Side-chain choices for a minibinder against a GCN5-related N-acetyltransferase

The target is a GCN5-related N-acetyltransferase from Haliscomenobacter, or possibly one domain of it.

Target sequence: MTITNTPEYQLSVPQHLAISALLQECFPQYPSGRTHFRQLPQFRILATAEDGTLIGHIAVEHRMVNNAGQLLRVFGLADVCVSPDYRDKGLGANLLDYSTTLAQNTGIDALLLIAHEPEFYLKNDFLAVENECKWLFVQGDQTLGVLNRHIKGLMVKMLNGEPWRAGQLDLLGHIF

Starting minibinder, 71 residues: FSFADMLGMSIEELEEYLMSLVDEGLDEDDIKQLYNLFKNHPDLIQRFVDVAERYGPDKLEEAIDYFFYGV

Modelled complex:
């Protein structure tokens, strides 16, 4: 098993098809045939089996956010999933460890995500947070304004030794 | 009832339907926000219906959250 990262603009056609198939399998409530459900990420973290099968995926948003006056460089992790055939083998934790190591080695202040399964991320040193969030609302081909809402399942892993702050979280762009 | 029935509603029927969801326990501010969005952008009703149908009626709150995440 190999875990690598690939810039979004460098994904091959076979990688697009493999990502689309894996996401359809992992997120049946989402639209089929897609490689992303929000804006295009900056890069993908991909786990490949020895036979070349795509078995794990993270879409990564590399951006800044404003955490109650604290400006942070973050990796926003989206569409984190593992092939059903490879679940319960620690692959999910390995993907998060890869993400954490990459983030630490490149000066990223925090990992941020919206969890479907909060208990998994709690076991991997994420904290659940209750910030009111501000983001650019984009639907399809339109920018519709700015939303202020709480995000159910919002979780953070601070990497720079600073505490996460209560108060408004401005995502400084679209949600991820 | 099918969520696709929303596509055939007048704006007044849509308001009445959406406000009935508050009586069923959905957040009133979310429902008002959804109504105002559809009033100003009727083309988004189909997009919401697609999300709601994929989640199902017992996960409508989650569908509303997903829809407001955007993109």
């Amino acid at each position: 098993m190999t875990i690598t990262n690939t810039p979004e603009y460098q994904l091959s056609v076979p990688q697009h098809l493999a990502i689309s198939a894996l996401l359809q399998e992992c997120f049946p409530q989402y639209p089929s045939g897609r490689t992303h459900f929000r804006q295009l990420p900056q890069f993908r973290i991909l786990a490949t089996a020895e036979d070349g099968t795509l078995i794990g995926h993270i879409a990564v948003e590399h951006r800044m956010v404003n955490n109650a006056g604290q400006l942070l460089r973050v990796f926003g992790l989206a569409d984190v999933c593992v092939s059903p055939d490879y679940r319960d083998k620690g692959l999910g934790a390995n993907l998060l460890d890869y993400s954490t190591t990459l983030a630490q080695n490149t000066g990223i202040d925090a990992l941020l995500l919206i969890a479907h399964e909060p208990e998994f991320y709690l076991k991997n040193d994420f904290l659940a947070v209750e910030n009111e969030c501000k983001w650019l609302f984009v639907q399809g081909d339109q920018t519709l304004g700015v939303l202020n809402r709480h995000i159910k399942g919002l979780m953070v892993k601070m990497l720079n030794g600073e505490p996460w702050r209560a108060g408004q979280l401005d995502l400084l762009g679209h949600i991820f | 009832f099918s969520f696709a029935d929303m596509l055939g509603m007048s704006i007044e029927e849509l308001e009445e339907y959406l406000m009935s969801l508050v009586d069923e326990g959905l957040d009133e501010d979310d429902i008002k926000q959804l109504y105002n969005l559809f009033k100003n952008h009727p083309d988004l009703i189909q997009r919401f219906v697609d999300v709601a149908e994929r989640y199902g009626p017992d996960k409508l709150e989650e569908a509303i959250d997903y829809f407001f995440y955007g993109v």

The site spans strands and loops. The strands offer hydrophobic target residues W135, F137, L144 and L147, alongside polar target residues Q139, Q142 and R149. The loops add target Q29, F37, R38, D79, I175 and F176. Every structure and binding outcome described here is computed, not measured.

Each step mutates the template, the best design so far, which is replaced only by a better predicted binder. Residues belong to the binder unless labelled as the target's.

1. H41S gives a far poorer predicted binder. In the template, this loop histidine rests against target L144, whereas the variant cannot be placed reliably on the target. Serine is probably too small to replace the ring's packing surface.

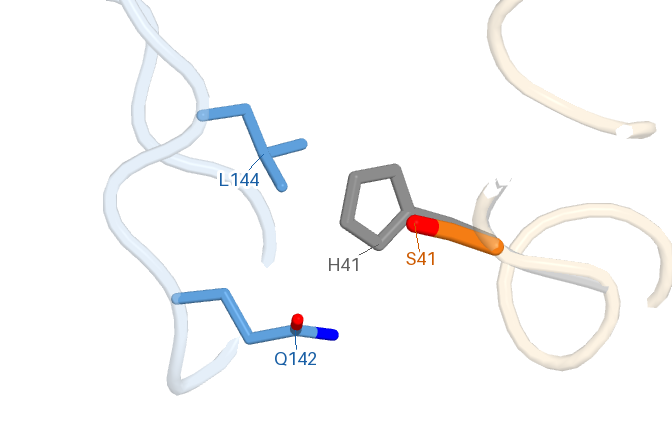
H41S overlaid on the template's pose, with the old side chain in gray, the new one in orange and target Q142 and L144 in blue. These views use one predicted model apiece and draw its polar contacts as dashes; the text goes by what most predictions agree on, which may be fewer bonds.

2. With D65W, the design is a poorer predicted binder. Helix 5 trades its salt bridge to target R149 for tryptophan packing against target K152. Q33 picks up target R149, but H41, D43 and R47 lose contacts, suggesting that bulk is no substitute for the negative charge.

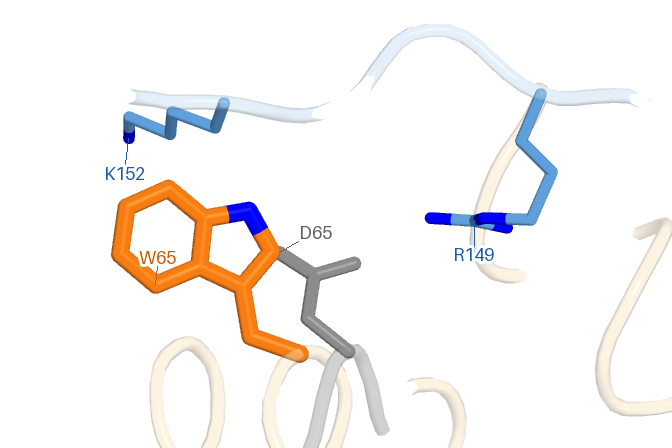
D65W beside target R149 and K152.

3. R54K/G70H is a poorer predicted binder. R54 in helix 4 hydrogen-bonds to the backbone of target Q29, a residue that lysine only grazes, while histidine in the terminal loop merely brushes target R38. The pose also shifts, and the two mutations' effects cannot be separated.

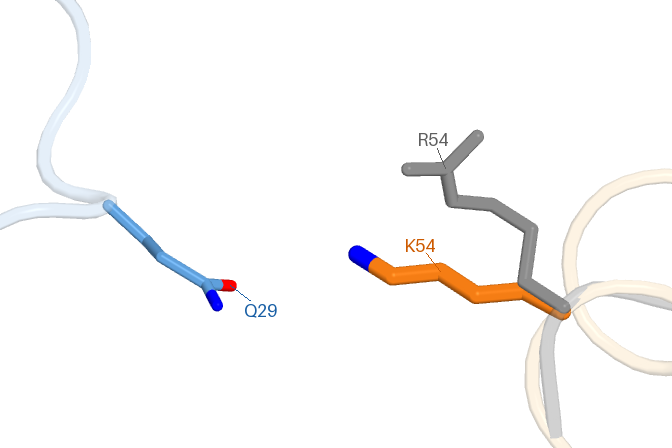
R54K near target Q29, with the old binder overlaid on the new pose.

4. L44V/Y69V yields a better predicted binder and becomes the template. In helix 4, position 44 moves its contact from target Q139 to target L144, a natural partner for valine. In helix 5, V69 gives up target I151, still meets target W135 and I175, and adds a backbone hydrogen bond to target R38. Elsewhere, Q33 engages target L147 and N148, while R47 and R54 lose hydrogen bonds. Smaller side chains may let the binder settle differently, but neither can be credited alone.

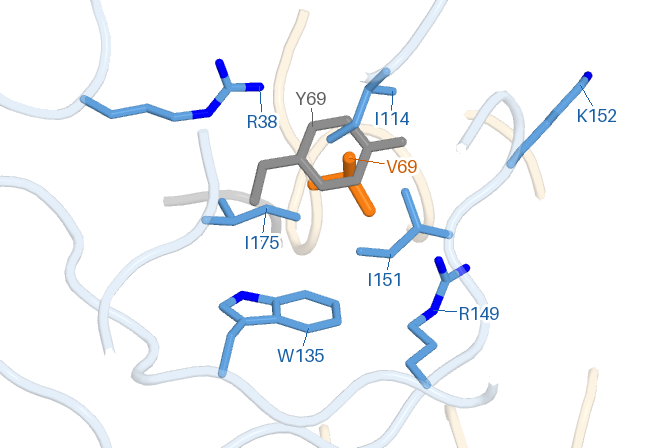
Y69V among target residues including R38, W135, I151 and I175.

5. V44N makes a poorer predicted binder. Asparagine stays against target L144 and adds a hydrogen bond to target Q142, so its own contacts do not explain the result. F67 stops packing against target Q139, which may outweigh the gains here and elsewhere.

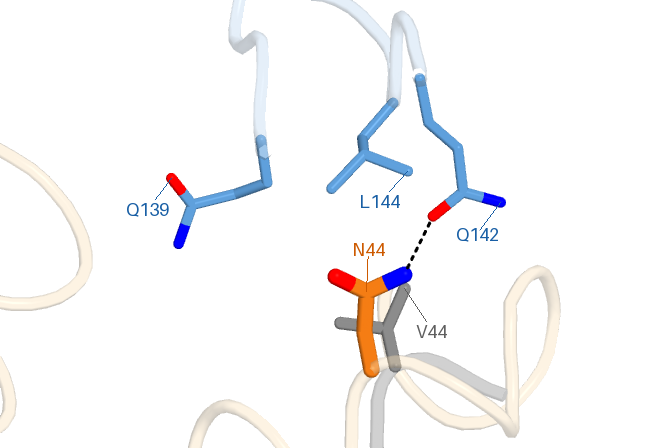
V44N with target Q139, Q142 and L144.

6. V44R is a better predicted binder and is carried forward. Arginine keeps the contact with target L144 and hydrogen-bonds to target Q139. Its long aliphatic stem and polar tip plausibly serve these two partners as the shorter side chains cannot. R54 and the G70 backbone also gain hydrogen bonds to target Q29 and R38, respectively, although D30, H41 and R47 each lose a contact.

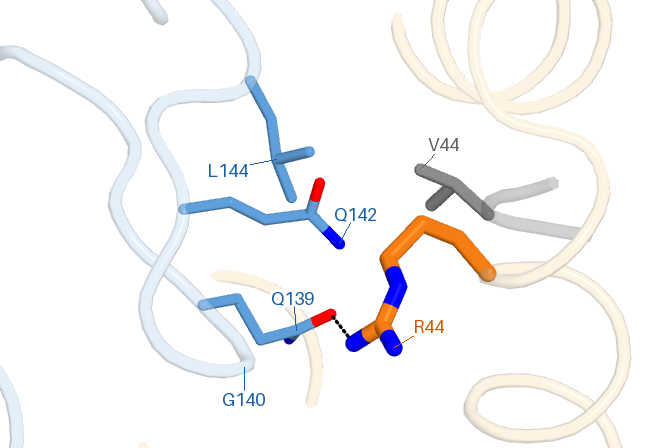
V44R with target Q139, G140, Q142 and L144.

7. The pair D43Y/Y66D produces a poorer predicted binder. In helix 4, tyrosine lies against target Q142 without the hydrogen bond that aspartate makes. Position 66 in helix 5 loses its faint contact with target Q29, and the R54 bond to that residue disappears too. The lost hydrogen bonds may matter, though either mutation could be responsible.

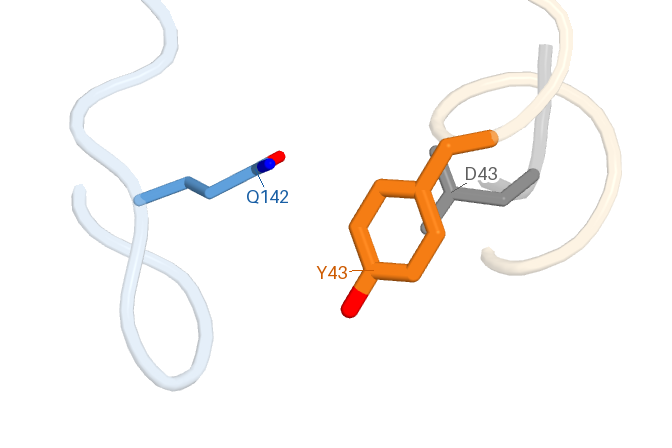
D43Y beside target Q142.

8. Q33I/R47H results in a poorer predicted binder. Q33 in helix 3 packs against target L147 and bonds to the backbone of target N148; isoleucine has no amide for that bond and hardly reaches the leucine. In helix 4, H47 loses arginine's light contact with target Q139. Hydrogen bonds from D43, R54 and G70 also vanish, which probably contributes.

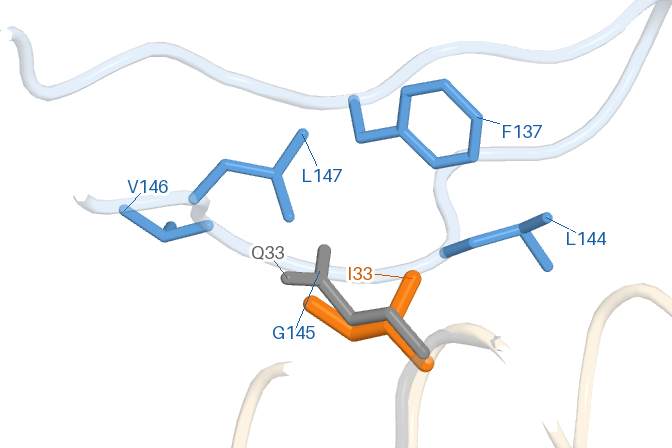
Q33I near target F137, L144 and L147, with the old binder overlaid on the new pose.

9. Combining R44H/F68W gives a poorer predicted binder. H44 touches target Q139 and L144 but lacks arginine's hydrogen bond. In helix 5, W68 meets target F137, L147 and R149 just as phenylalanine does, while neighbouring F67 lets go of target Q139. A weaker hold on that glutamine is a plausible cause.

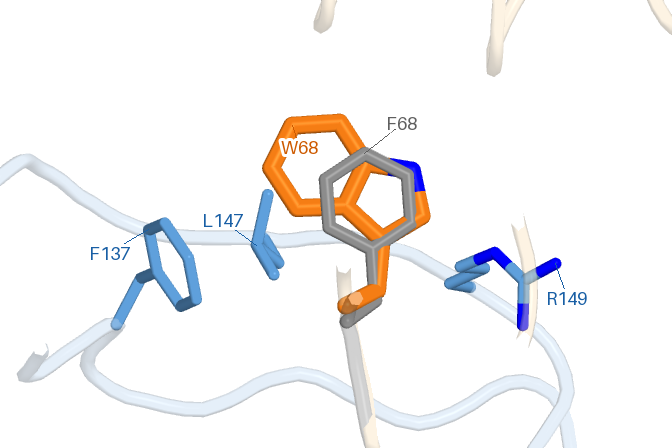
F68W with target F137, L147 and R149.

10. F67L is a far poorer predicted binder. F67 in helix 5 lies against target F137 and Q139, and its backbone bonds to the latter. With leucine, no dependable pose emerges, suggesting that the position needs the ring's size or flatness as well as hydrophobicity.

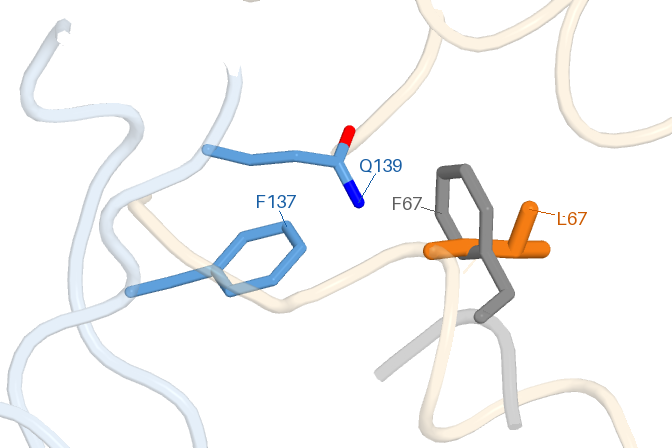
F67L overlaid on the template's pose, beside target F137 and Q139.

11. With Q33I/V71F, the result is a poorer predicted binder. I33 again forfeits the bond to target N148 and most of the contact with target L147. At the C-terminus, valine rests on target F37, whereas phenylalanine finds no stable partner. V69 also loses target W135, so the added hydrophobic surface appears to go unused.

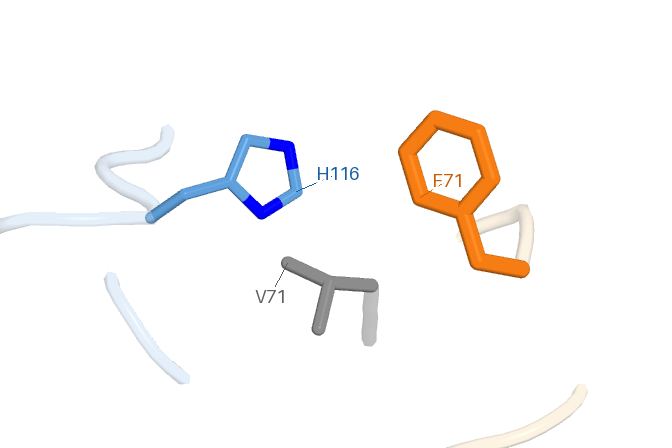
V71F near target H116, with the old binder overlaid on the new pose.

12. G70E makes the design a poorer predicted binder. Glycine's backbone hydrogen bond to target R38 is lost, and glutamate only skims target F37 and H116, forming no salt bridge with the arginine. The loop may need glycine's flexibility to present its backbone.

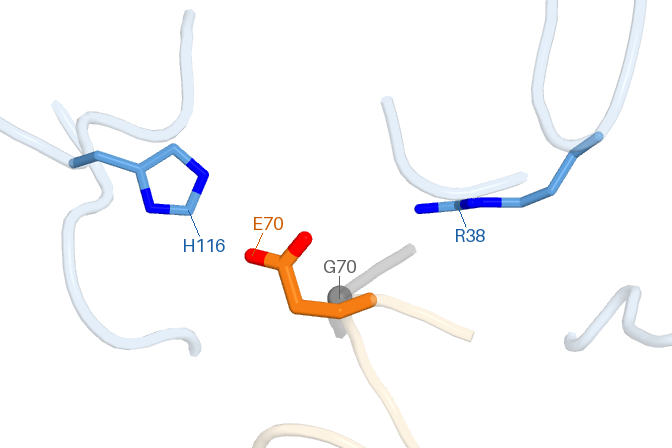
G70E with target R38 and H116.

13. F68W/G70M yields a far poorer predicted binder. W68 keeps the same partners, but M70 exchanges the backbone bond to target R38 for glancing contacts, and Q33 releases target L147 and N148. This fits a preference for glycine at 70, although tryptophan may share the blame.

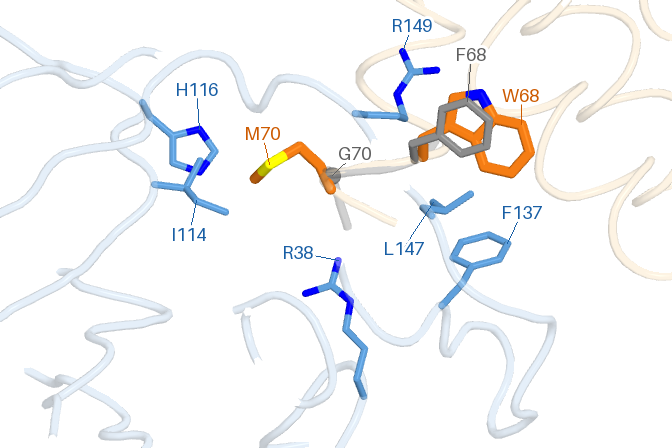
F68W/G70M with target R38, I114, H116, F137, L147 and R149.

14. K59L is a poorer predicted binder. Neither side chain at this loop position makes lasting contact with the target, so direct contacts offer no explanation. D43 loses its bond to target Q142 and V69 its packing against target I114, hinting at an indirect effect.

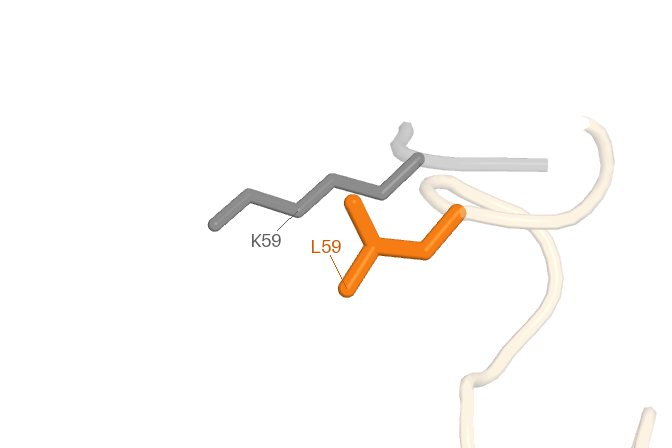
K59L, with no target residue close enough to draw.

15. D30Y/L37A leads to a far poorer predicted binder, with no trustworthy pose. In the template's helix 3, D30 forms a salt bridge with target R149 and L37 covers target F137 and L144. Charge and hydrophobic bulk are removed together, and either loss could be decisive.

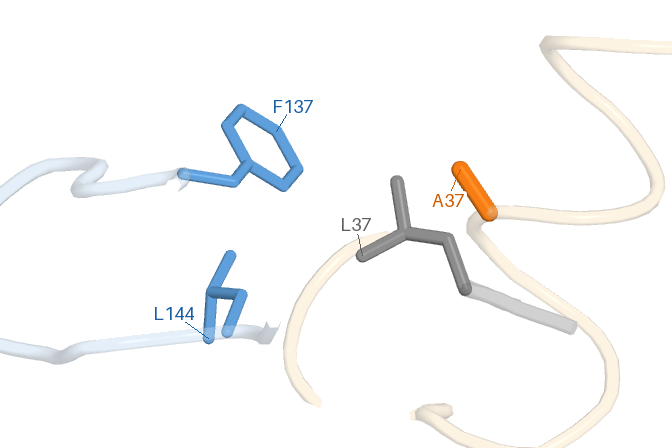
L37A with target F137 and L144.

16. The R47E/D65G variant is a far poorer predicted binder. Position 47 remains marginal to target Q139, but G65 cannot form the salt bridge to target R149, and glycine may also loosen helix 5. R44 switches its hydrogen bond from target Q139 to target Q142. Like step 2, this suggests that D65 matters, though E47 may contribute.

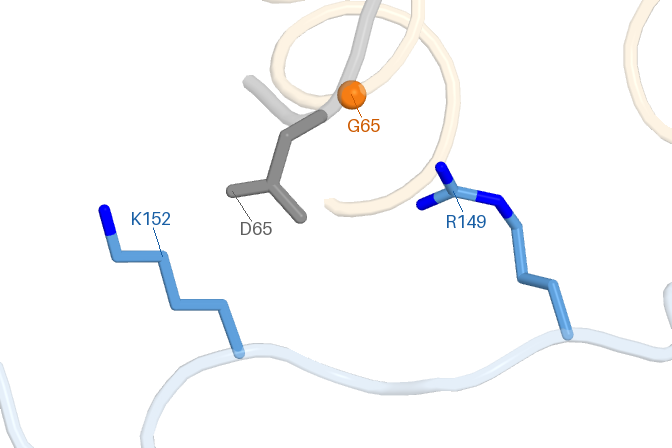
D65G beside target R149 and K152.

17. L37V/V71R gives a better predicted binder and becomes the template. V37 retains target F137 while giving up target L144. R71 still lies against target F37 and adds a salt bridge to target D79 and a hydrogen bond to the backbone of target F176. These gains plausibly outweigh repulsion from nearby target R38, but neither mutation is tested alone.

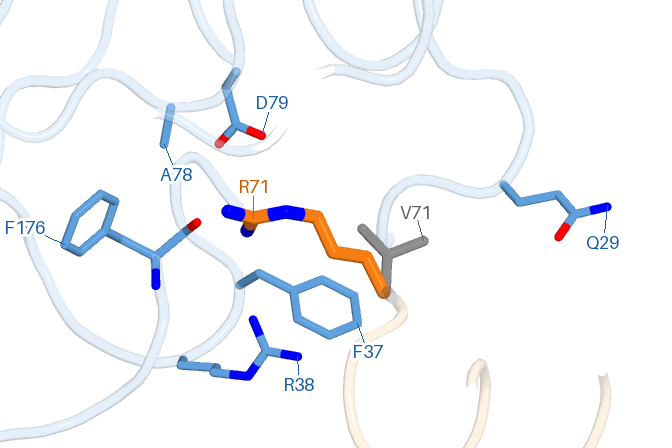
V71R among target Q29, F37, R38, A78, D79 and F176.

The best design overall carries L37V/L44R/Y69V/V71R. It is a far better predicted binder than the start, and its interface is modelled with confidence.

Final sequence: FSFADMLGMSIEELEEYLMSLVDEGLDEDDIKQLYNVFKNHPDRIQRFVDVAERYGPDKLEEAIDYFFVGR

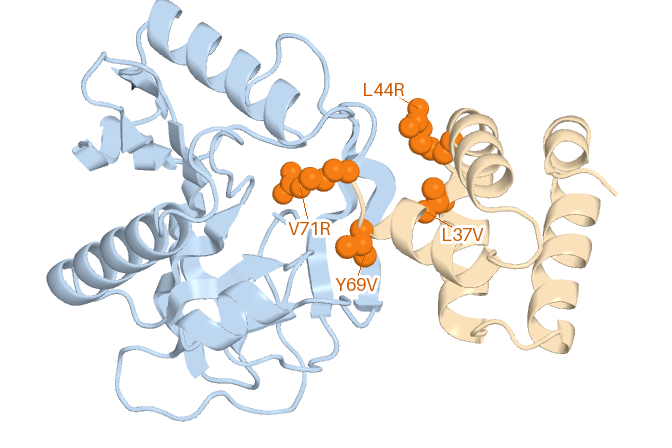
The final complex, with the target in pale blue, the binder in pale orange and side chains that differ from the start as orange spheres.

For this target, the predictions favor a well-packed centre: phenylalanines at 67 and 68 and an aliphatic residue at 37 over target F137, histidine at 41 against target L144, and valine at 69 against target W135 and I175. Around it, they favor aspartates at 30 and 65 for target R149, with Q33, D43 and R54 supplying hydrogen bonds. Arginine appears to suit 44 and 71, where it can pack and also reach target Q139 and D79, respectively, while glycine at 70 offers its backbone to target R38.

The predictions argue against replacing the rings at 41 and 67 with smaller side chains, removing the acids that face target R149, adding a side chain at 70, or trading polar contacts for hydrophobic bulk. Support is most direct at 41, 44, 65, 67 and 70, where mutations are tested singly; the other interface preferences rest on paired mutations and modelled contacts.